The binder covers a mostly helical surface on a MerR family transcriptional regulator from Lactobacillaceae. Two stretches of the target chain meet there, forming a patch of tyrosine, methionine and aliphatic side chains accompanied by positively charged lysine and arginine.

Target sequence: MGLTISDAANDTGIPITTIRYYDKMGLLPFLARDDNSHRHFSRDDIGMLELINCLKCTGMPLAKIRQFIEMYEAGDSTLPARLALVKQQKKDIEARIAQDQAYLAKVDCKIEIYQKAVDEAELTSKK

Starting design, a minibinder of 68 residues: DPGWMTGRHRRMLRYMRRGYRRVARDPNASPAKRRFARLFRRFRRTGSKEVFEAVEEHLWRHDLHDIL

All structures and effects of sequence changes described here are computed predictions, not measurements.

The starting design meets the target mainly through helix 3. Its W60 lies against target Y21, Y22, L27, K56, L62 and I65, while its E56 pairs with target R66 and its E57 hydrogen-bonds to the target backbone. Helix 1 and the C-terminal loop supply the other contacts. This design is the first running best.

Relative to the running best, H65F is predicted to be about neutral for binding. In the binder's C-terminal loop, histidine and phenylalanine both rest against target Y21, suggesting that either ring can serve this contact. The replacement is not kept.

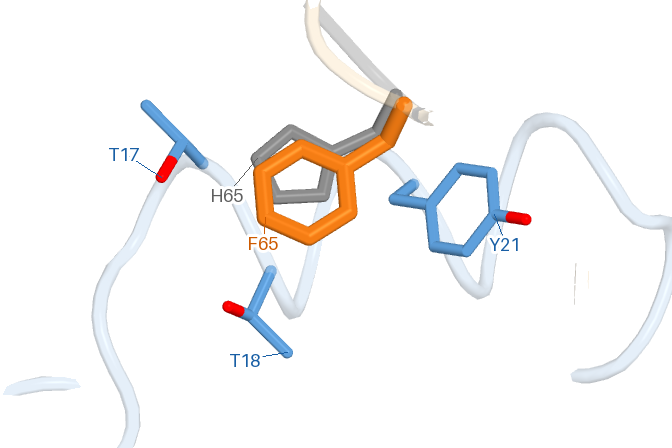
H65F near target T17, T18 and Y21, with the old side chain in gray, the new one in orange and target residues in blue. Only one of the repeated predictions is pictured each time, with dashes for its possible hydrogen bonds; the text counts only contacts that most of the models share.

R8F/D63Y/I67D makes predicted binding weaker. Originally, R8 in helix 1 lies against target R66, loop residue D63 forms a salt bridge with target K56, and binder I67 has no steady contact. The variant cannot be placed reliably on the target, so its new contacts are unknown, and it is set aside.

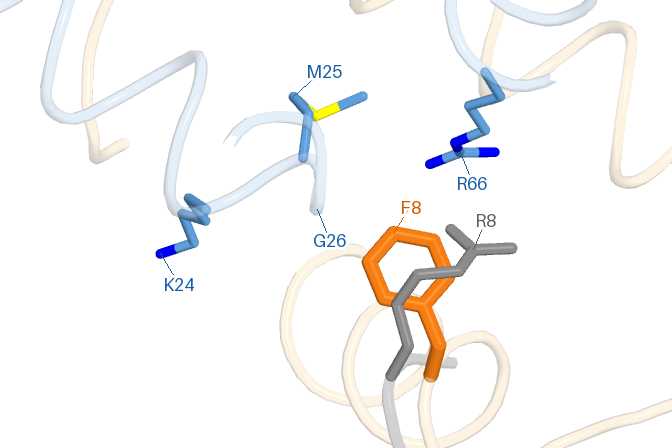
R8F with target K24, M25, G26 and R66.

R8S/E56A/D63E, compared with the running best, is predicted to reduce affinity. Serine removes a positive charge near target R66, but alanine removes the acid that pairs with that arginine, and glutamate lengthens the partner of target K56. No dependable bound structure emerges to separate these effects.

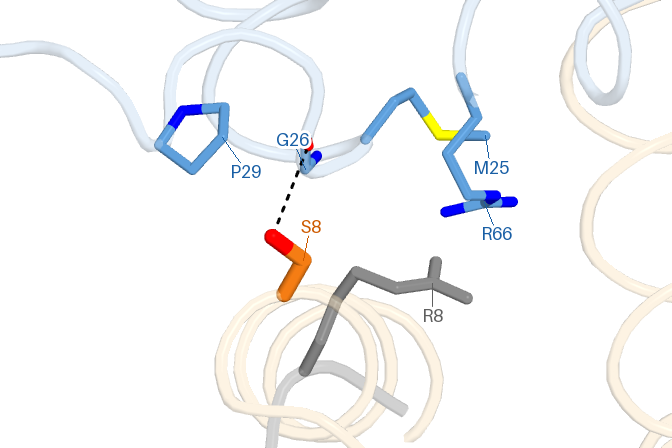
R8S with target M25, G26, P29 and R66.

As a variant of the running best, R18L/E56K/L68F is expected to be a far weaker binder. It removes a helix 1 charge near target K24, enlarges the terminal residue on target Y21, and reverses the charge facing target R66. Repulsion from that arginine is a plausible cause, although the variant's position is uncertain.

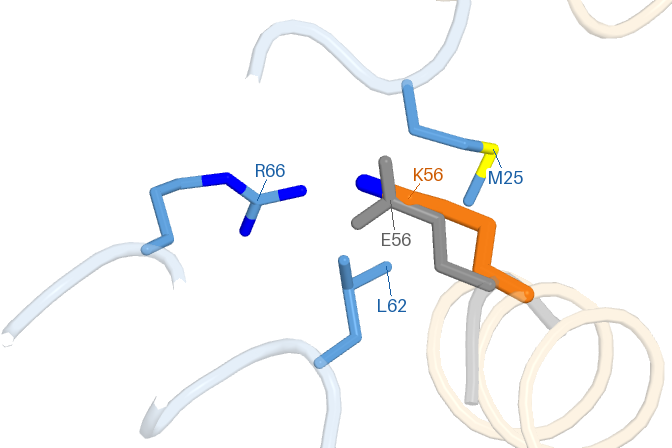
E56K with target M25, L62 and R66.

E56Y is predicted to be highly detrimental to binding. The binder's glutamate touches target L62 and forms a salt bridge with target R66, whereas tyrosine yields no convincing complex. This single replacement suggests that a bulky, neutral ring cannot stand in for the acid.

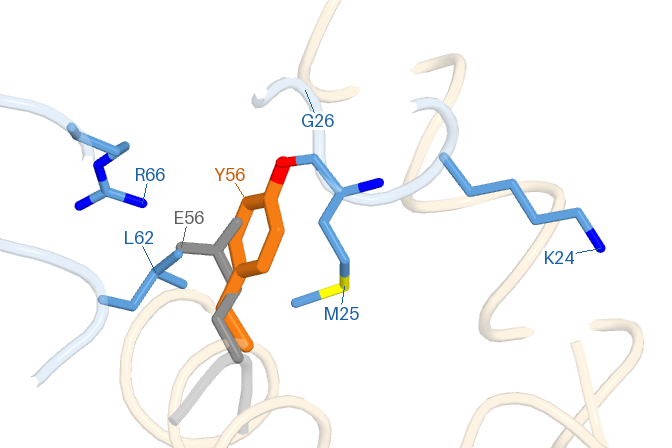
E56Y with target M25, L62 and R66.

R8F/R18Q/E56D makes computed binding much weaker. The variant sheds two arginines that sit near positive target residues and keeps an acid at position 56, yet it finds no well-defined placement. The shorter reach of aspartate may matter, but it is not tested alone here.

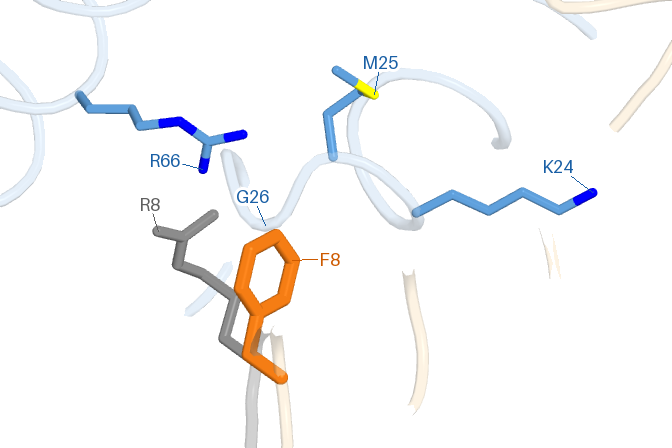
R8F beside target K24, M25, G26 and R66.

R8K/E56Y/E57D/H65R is predicted to reduce affinity sharply. Besides including the tyrosine that is unfavorable alone, it shortens binder E57, which hydrogen-bonds to the backbone of target L62 and A63, and alters side chains facing target R66 and Y21. The new contacts are unresolved, and the starting design remains the running best.

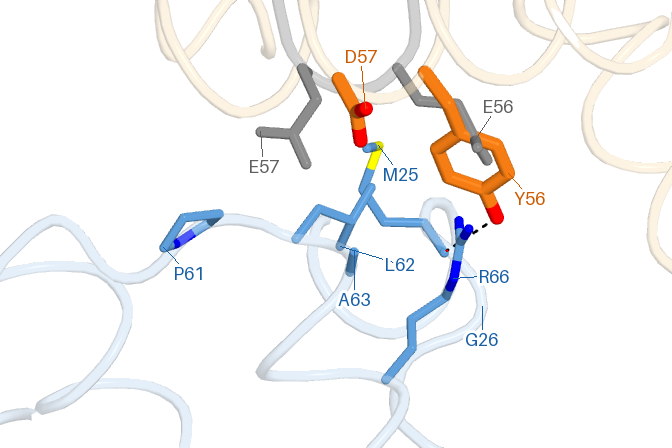
E56Y and E57D with target P61, L62, A63 and R66.

The variant R8F/Y15R/H65M is modelled as a stronger binder and becomes the running best. In helix 1, F8 still touches target R66, now without a like charge, and also lies on target M25 and G26. Binder R15 and M65 maintain the contacts with target K24 and Y21, respectively. Elsewhere, binder W60 gains target M25 and P61, binder E56 loses target L62, and binder R18 is no longer close to target K24.

Trading repulsion for nonpolar packing at position 8 is a reasonable explanation. However, the replacements arrive together, and R8F also occurs in two losing variants, so it guarantees no gain.

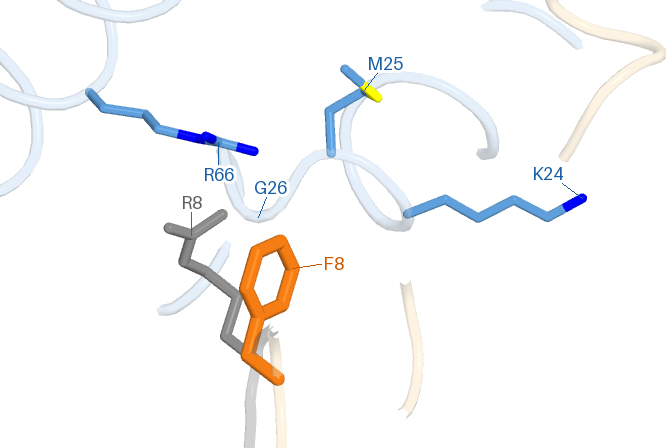
R8F near target K24, M25, G26 and R66.

Relative to the running best, D63T is predicted to be beneficial and is carried forward. This loop position exchanges its salt bridge to target K56 for a hydrogen bond and packing against the same lysine. Threonine's hydroxyl and methyl groups may suit a partner with a charged tip and a hydrocarbon stem, and threonine costs less to strip of water than aspartate.

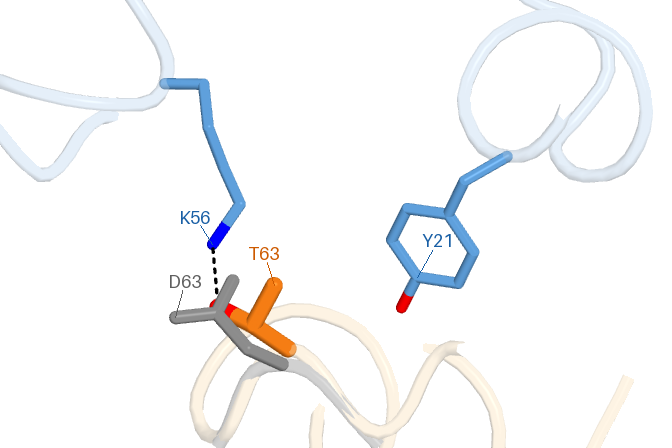
D63T with target Y21 and K56.

G3A/L59I/L64M/L68I makes predicted binding stronger, and all four replacements join the running best. In helix 3, I59 keeps its backbone hydrogen bond to target Y21 and adds packing on target M25. Binder I68, like the leucine before it, touches target Y21 and M25 and bonds through its backbone to target K24. Binder A3 has no steady contact, and M64 only grazes target Y21. The added packing may explain the gain, though no variant isolates it.

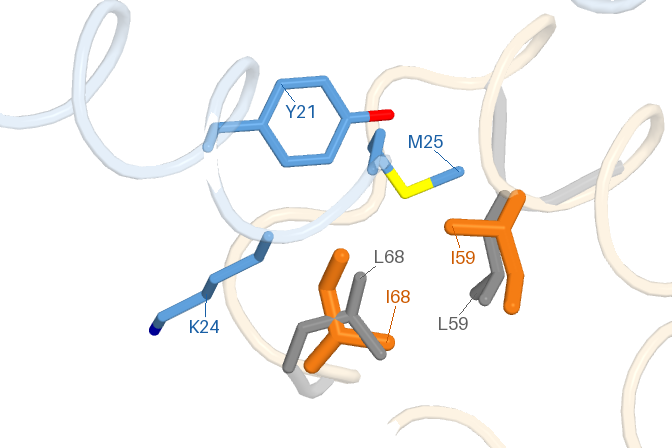
L68I and L59I with target Y21, K24 and M25.

F8W, compared with this new running best, is predicted to reduce affinity. Tryptophan retains target M25 and G26 but loses contact with target R66. The larger ring apparently fits this space less well, so phenylalanine stays.

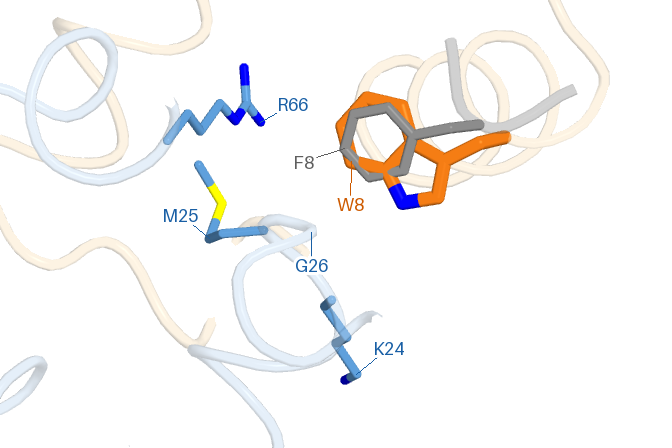
F8W with target K24, M25, G26 and R66.

As a variant of the running best, T63D/M64L/M65T is expected to be a weaker binder. Within the binder's loop, D63 restores the salt bridge to target K56, L64 loses a marginal touch on target Y21, and T65 keeps Y21 but misses target T18, which methionine reaches in the running best. The result agrees with the earlier preference for T63, although lost packing may contribute.

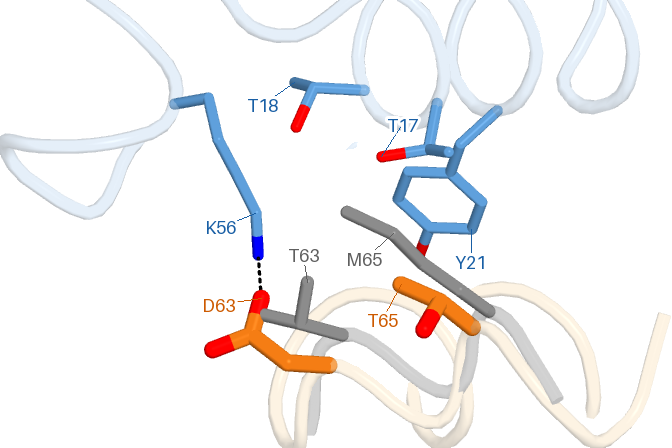
M65T and T63D with target T17, T18, Y21 and K56.

M12E/W60F/M65Q/I68L is predicted to be strongly detrimental to binding. Phenylalanine at position 60 preserves much of tryptophan's packing, but it loses target P61 and lacks the ring NH needed to bond to the backbone of target M60. In helix 1, E12 gives up target M25 for a salt bridge with target R66, while binder F8 trades that arginine for target K24. Binder Q65 hydrogen-bonds to target T18, and binder L68 shifts its packing from target Y21 to K24. The new polar contacts apparently fail to repay these losses.

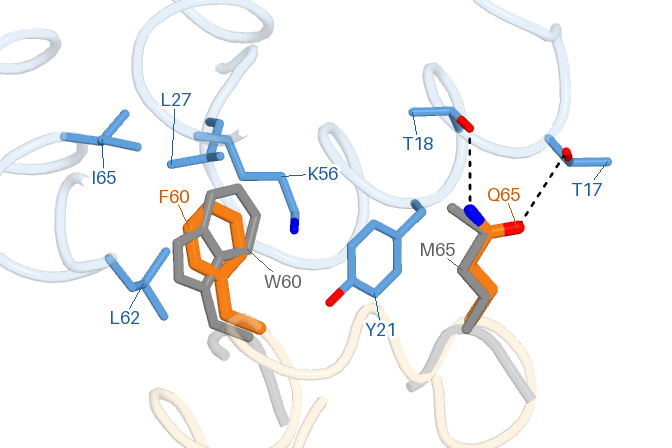
W60F and M65Q with target T18, Y21, L27, K56, L62 and I65.

W60Q/R61Y/M65W/I68M makes computed binding far weaker. Binder R61 only brushes target K56, and positions 65 and 68 both contact target Y21, but W60 spans both stretches of the site. Losing its broad ring to a smaller, polar side chain is a likely cause, though there is no trustworthy complex to inspect.

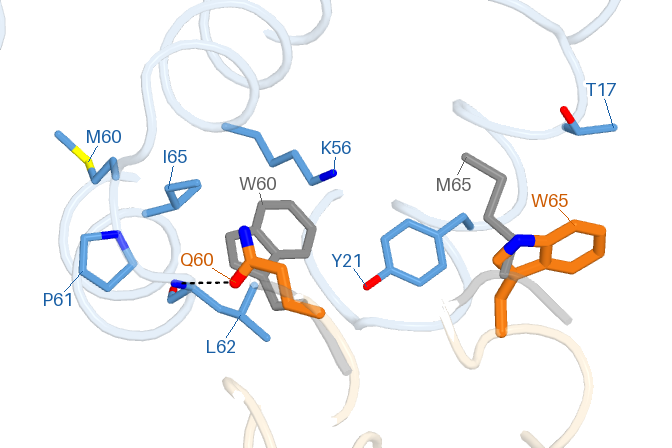
W60Q and M65W with target Y21, K56, M60, P61, L62 and I65.

F8L/E57P/I68A is predicted to reduce affinity greatly. It shrinks two binder side chains that lie on target M25 and removes the glutamate that bonds to the target backbone. Proline may also distort helix 3. With the variant's placement uncertain, these causes cannot be told apart.

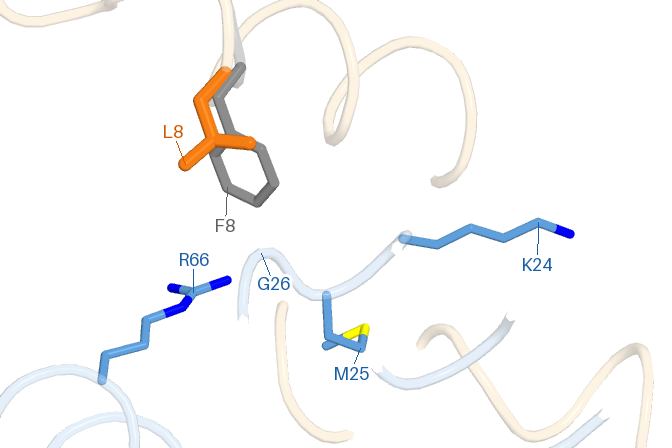
F8L, with the variant laid onto the earlier design's pose, near target K24, M25, G26 and R66.

The variant M12W is modelled as a much weaker binder than the running best. Both side chains reach from helix 1 to target M25, so the contacts do not explain the loss. A rigid ring may simply be harder to accommodate than flexible methionine.

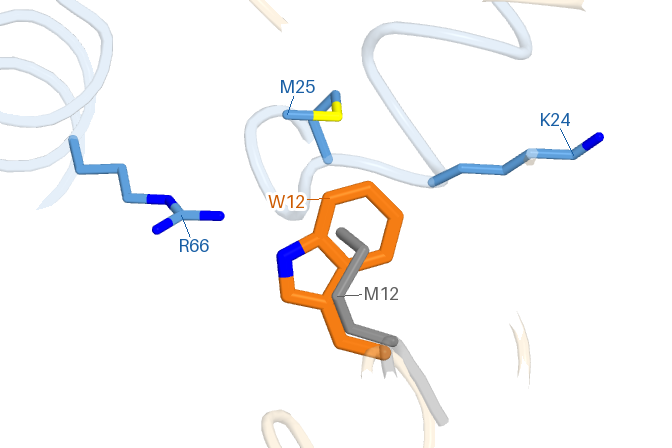
M12W with target K24, M25 and R66.

Relative to the running best, E57I is expected to be highly detrimental. Glutamate lies against target P61 and L62 and hydrogen-bonds to the backbone of L62 and A63, whereas isoleucine scarcely reaches L62. Binder W60 also loses its contact with target P61 and its bond to target M60. Backbone NH groups at the start of a helix are good partners for a carboxylate, and this attachment may help seat the nearby tryptophan.

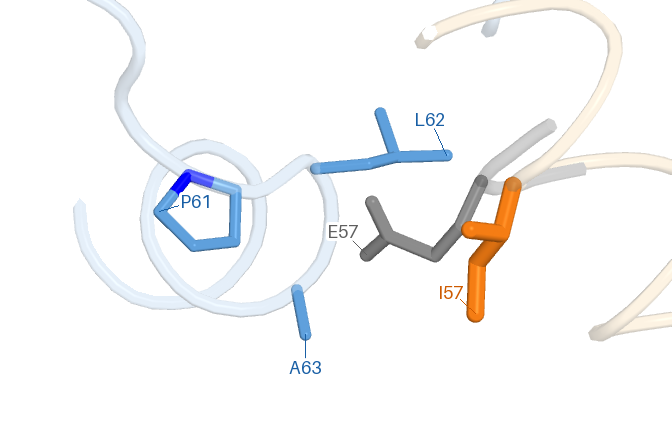
E57I with target P61, L62 and A63.

E56D makes predicted binding much weaker. Aspartate keeps the salt bridge with target R66 and even adds contact with target L62, so no missing contact accounts for the result. Perhaps the shorter side chain forms the bridge only with poorer geometry.

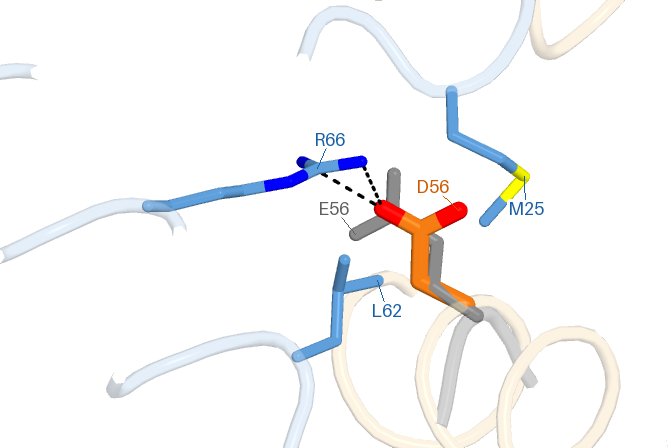
E56D with target M25, L62 and R66.

M12F/R15Q/E56I/E57R, compared with the running best, is predicted to reduce affinity severely. It changes the helix 1 residues facing target M25 and K24 and removes both interface glutamates of helix 3. No reliable bound arrangement results, consistent with the sensitivity of binder positions 12, 56 and 57 to single replacements.

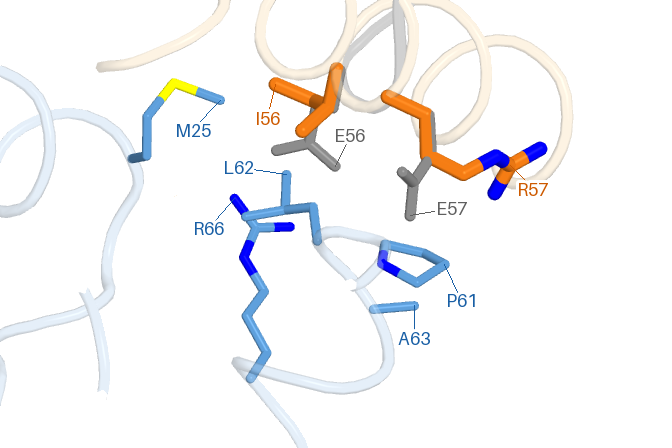
E57R and E56I, with the variant laid onto the earlier design's pose, near target P61, L62, A63 and R66.

The best design overall carries G3A/R8F/Y15R/L59I/D63T/L64M/H65M/L68I. Its interface is modelled with confidence, and it is predicted to bind far better than the starting design.

Final sequence: DPAWMTGFHRRMLRRMRRGYRRVARDPNASPAKRRFARLFRRFRRTGSKEVFEAVEEHIWRHTMMDII

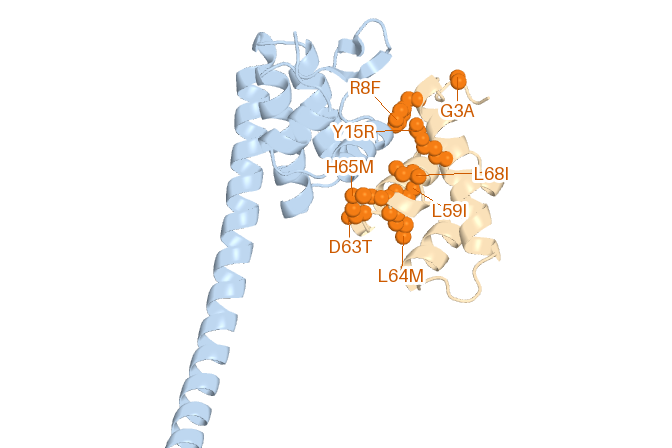
The final complex, with the target in pale blue, the binder in pale orange and side chains that differ from the start as orange spheres.

The predictions favor a binder anchored by helix 3. Tryptophan at position 60 covers the target's nonpolar patch and bonds to its backbone, glutamate at 57 meets the backbone of target L62 and A63, and glutamate at 56 pairs with target R66. Single replacements support both glutamates, while the case for tryptophan rests on its contacts and on combined replacements.

Around this anchor, the predictions favor phenylalanine at 8 and methionine at 12 against target M25, and threonine at 63 against target K56. Arginine at 15, isoleucine at 59 and 68, and methionine at 65 complete the interface, although their individual value is untested. The changes to avoid are shortening or removing the acid at 56, removing the acid at 57, placing tryptophan at 8 or 12, and probably shrinking the side chain at 60.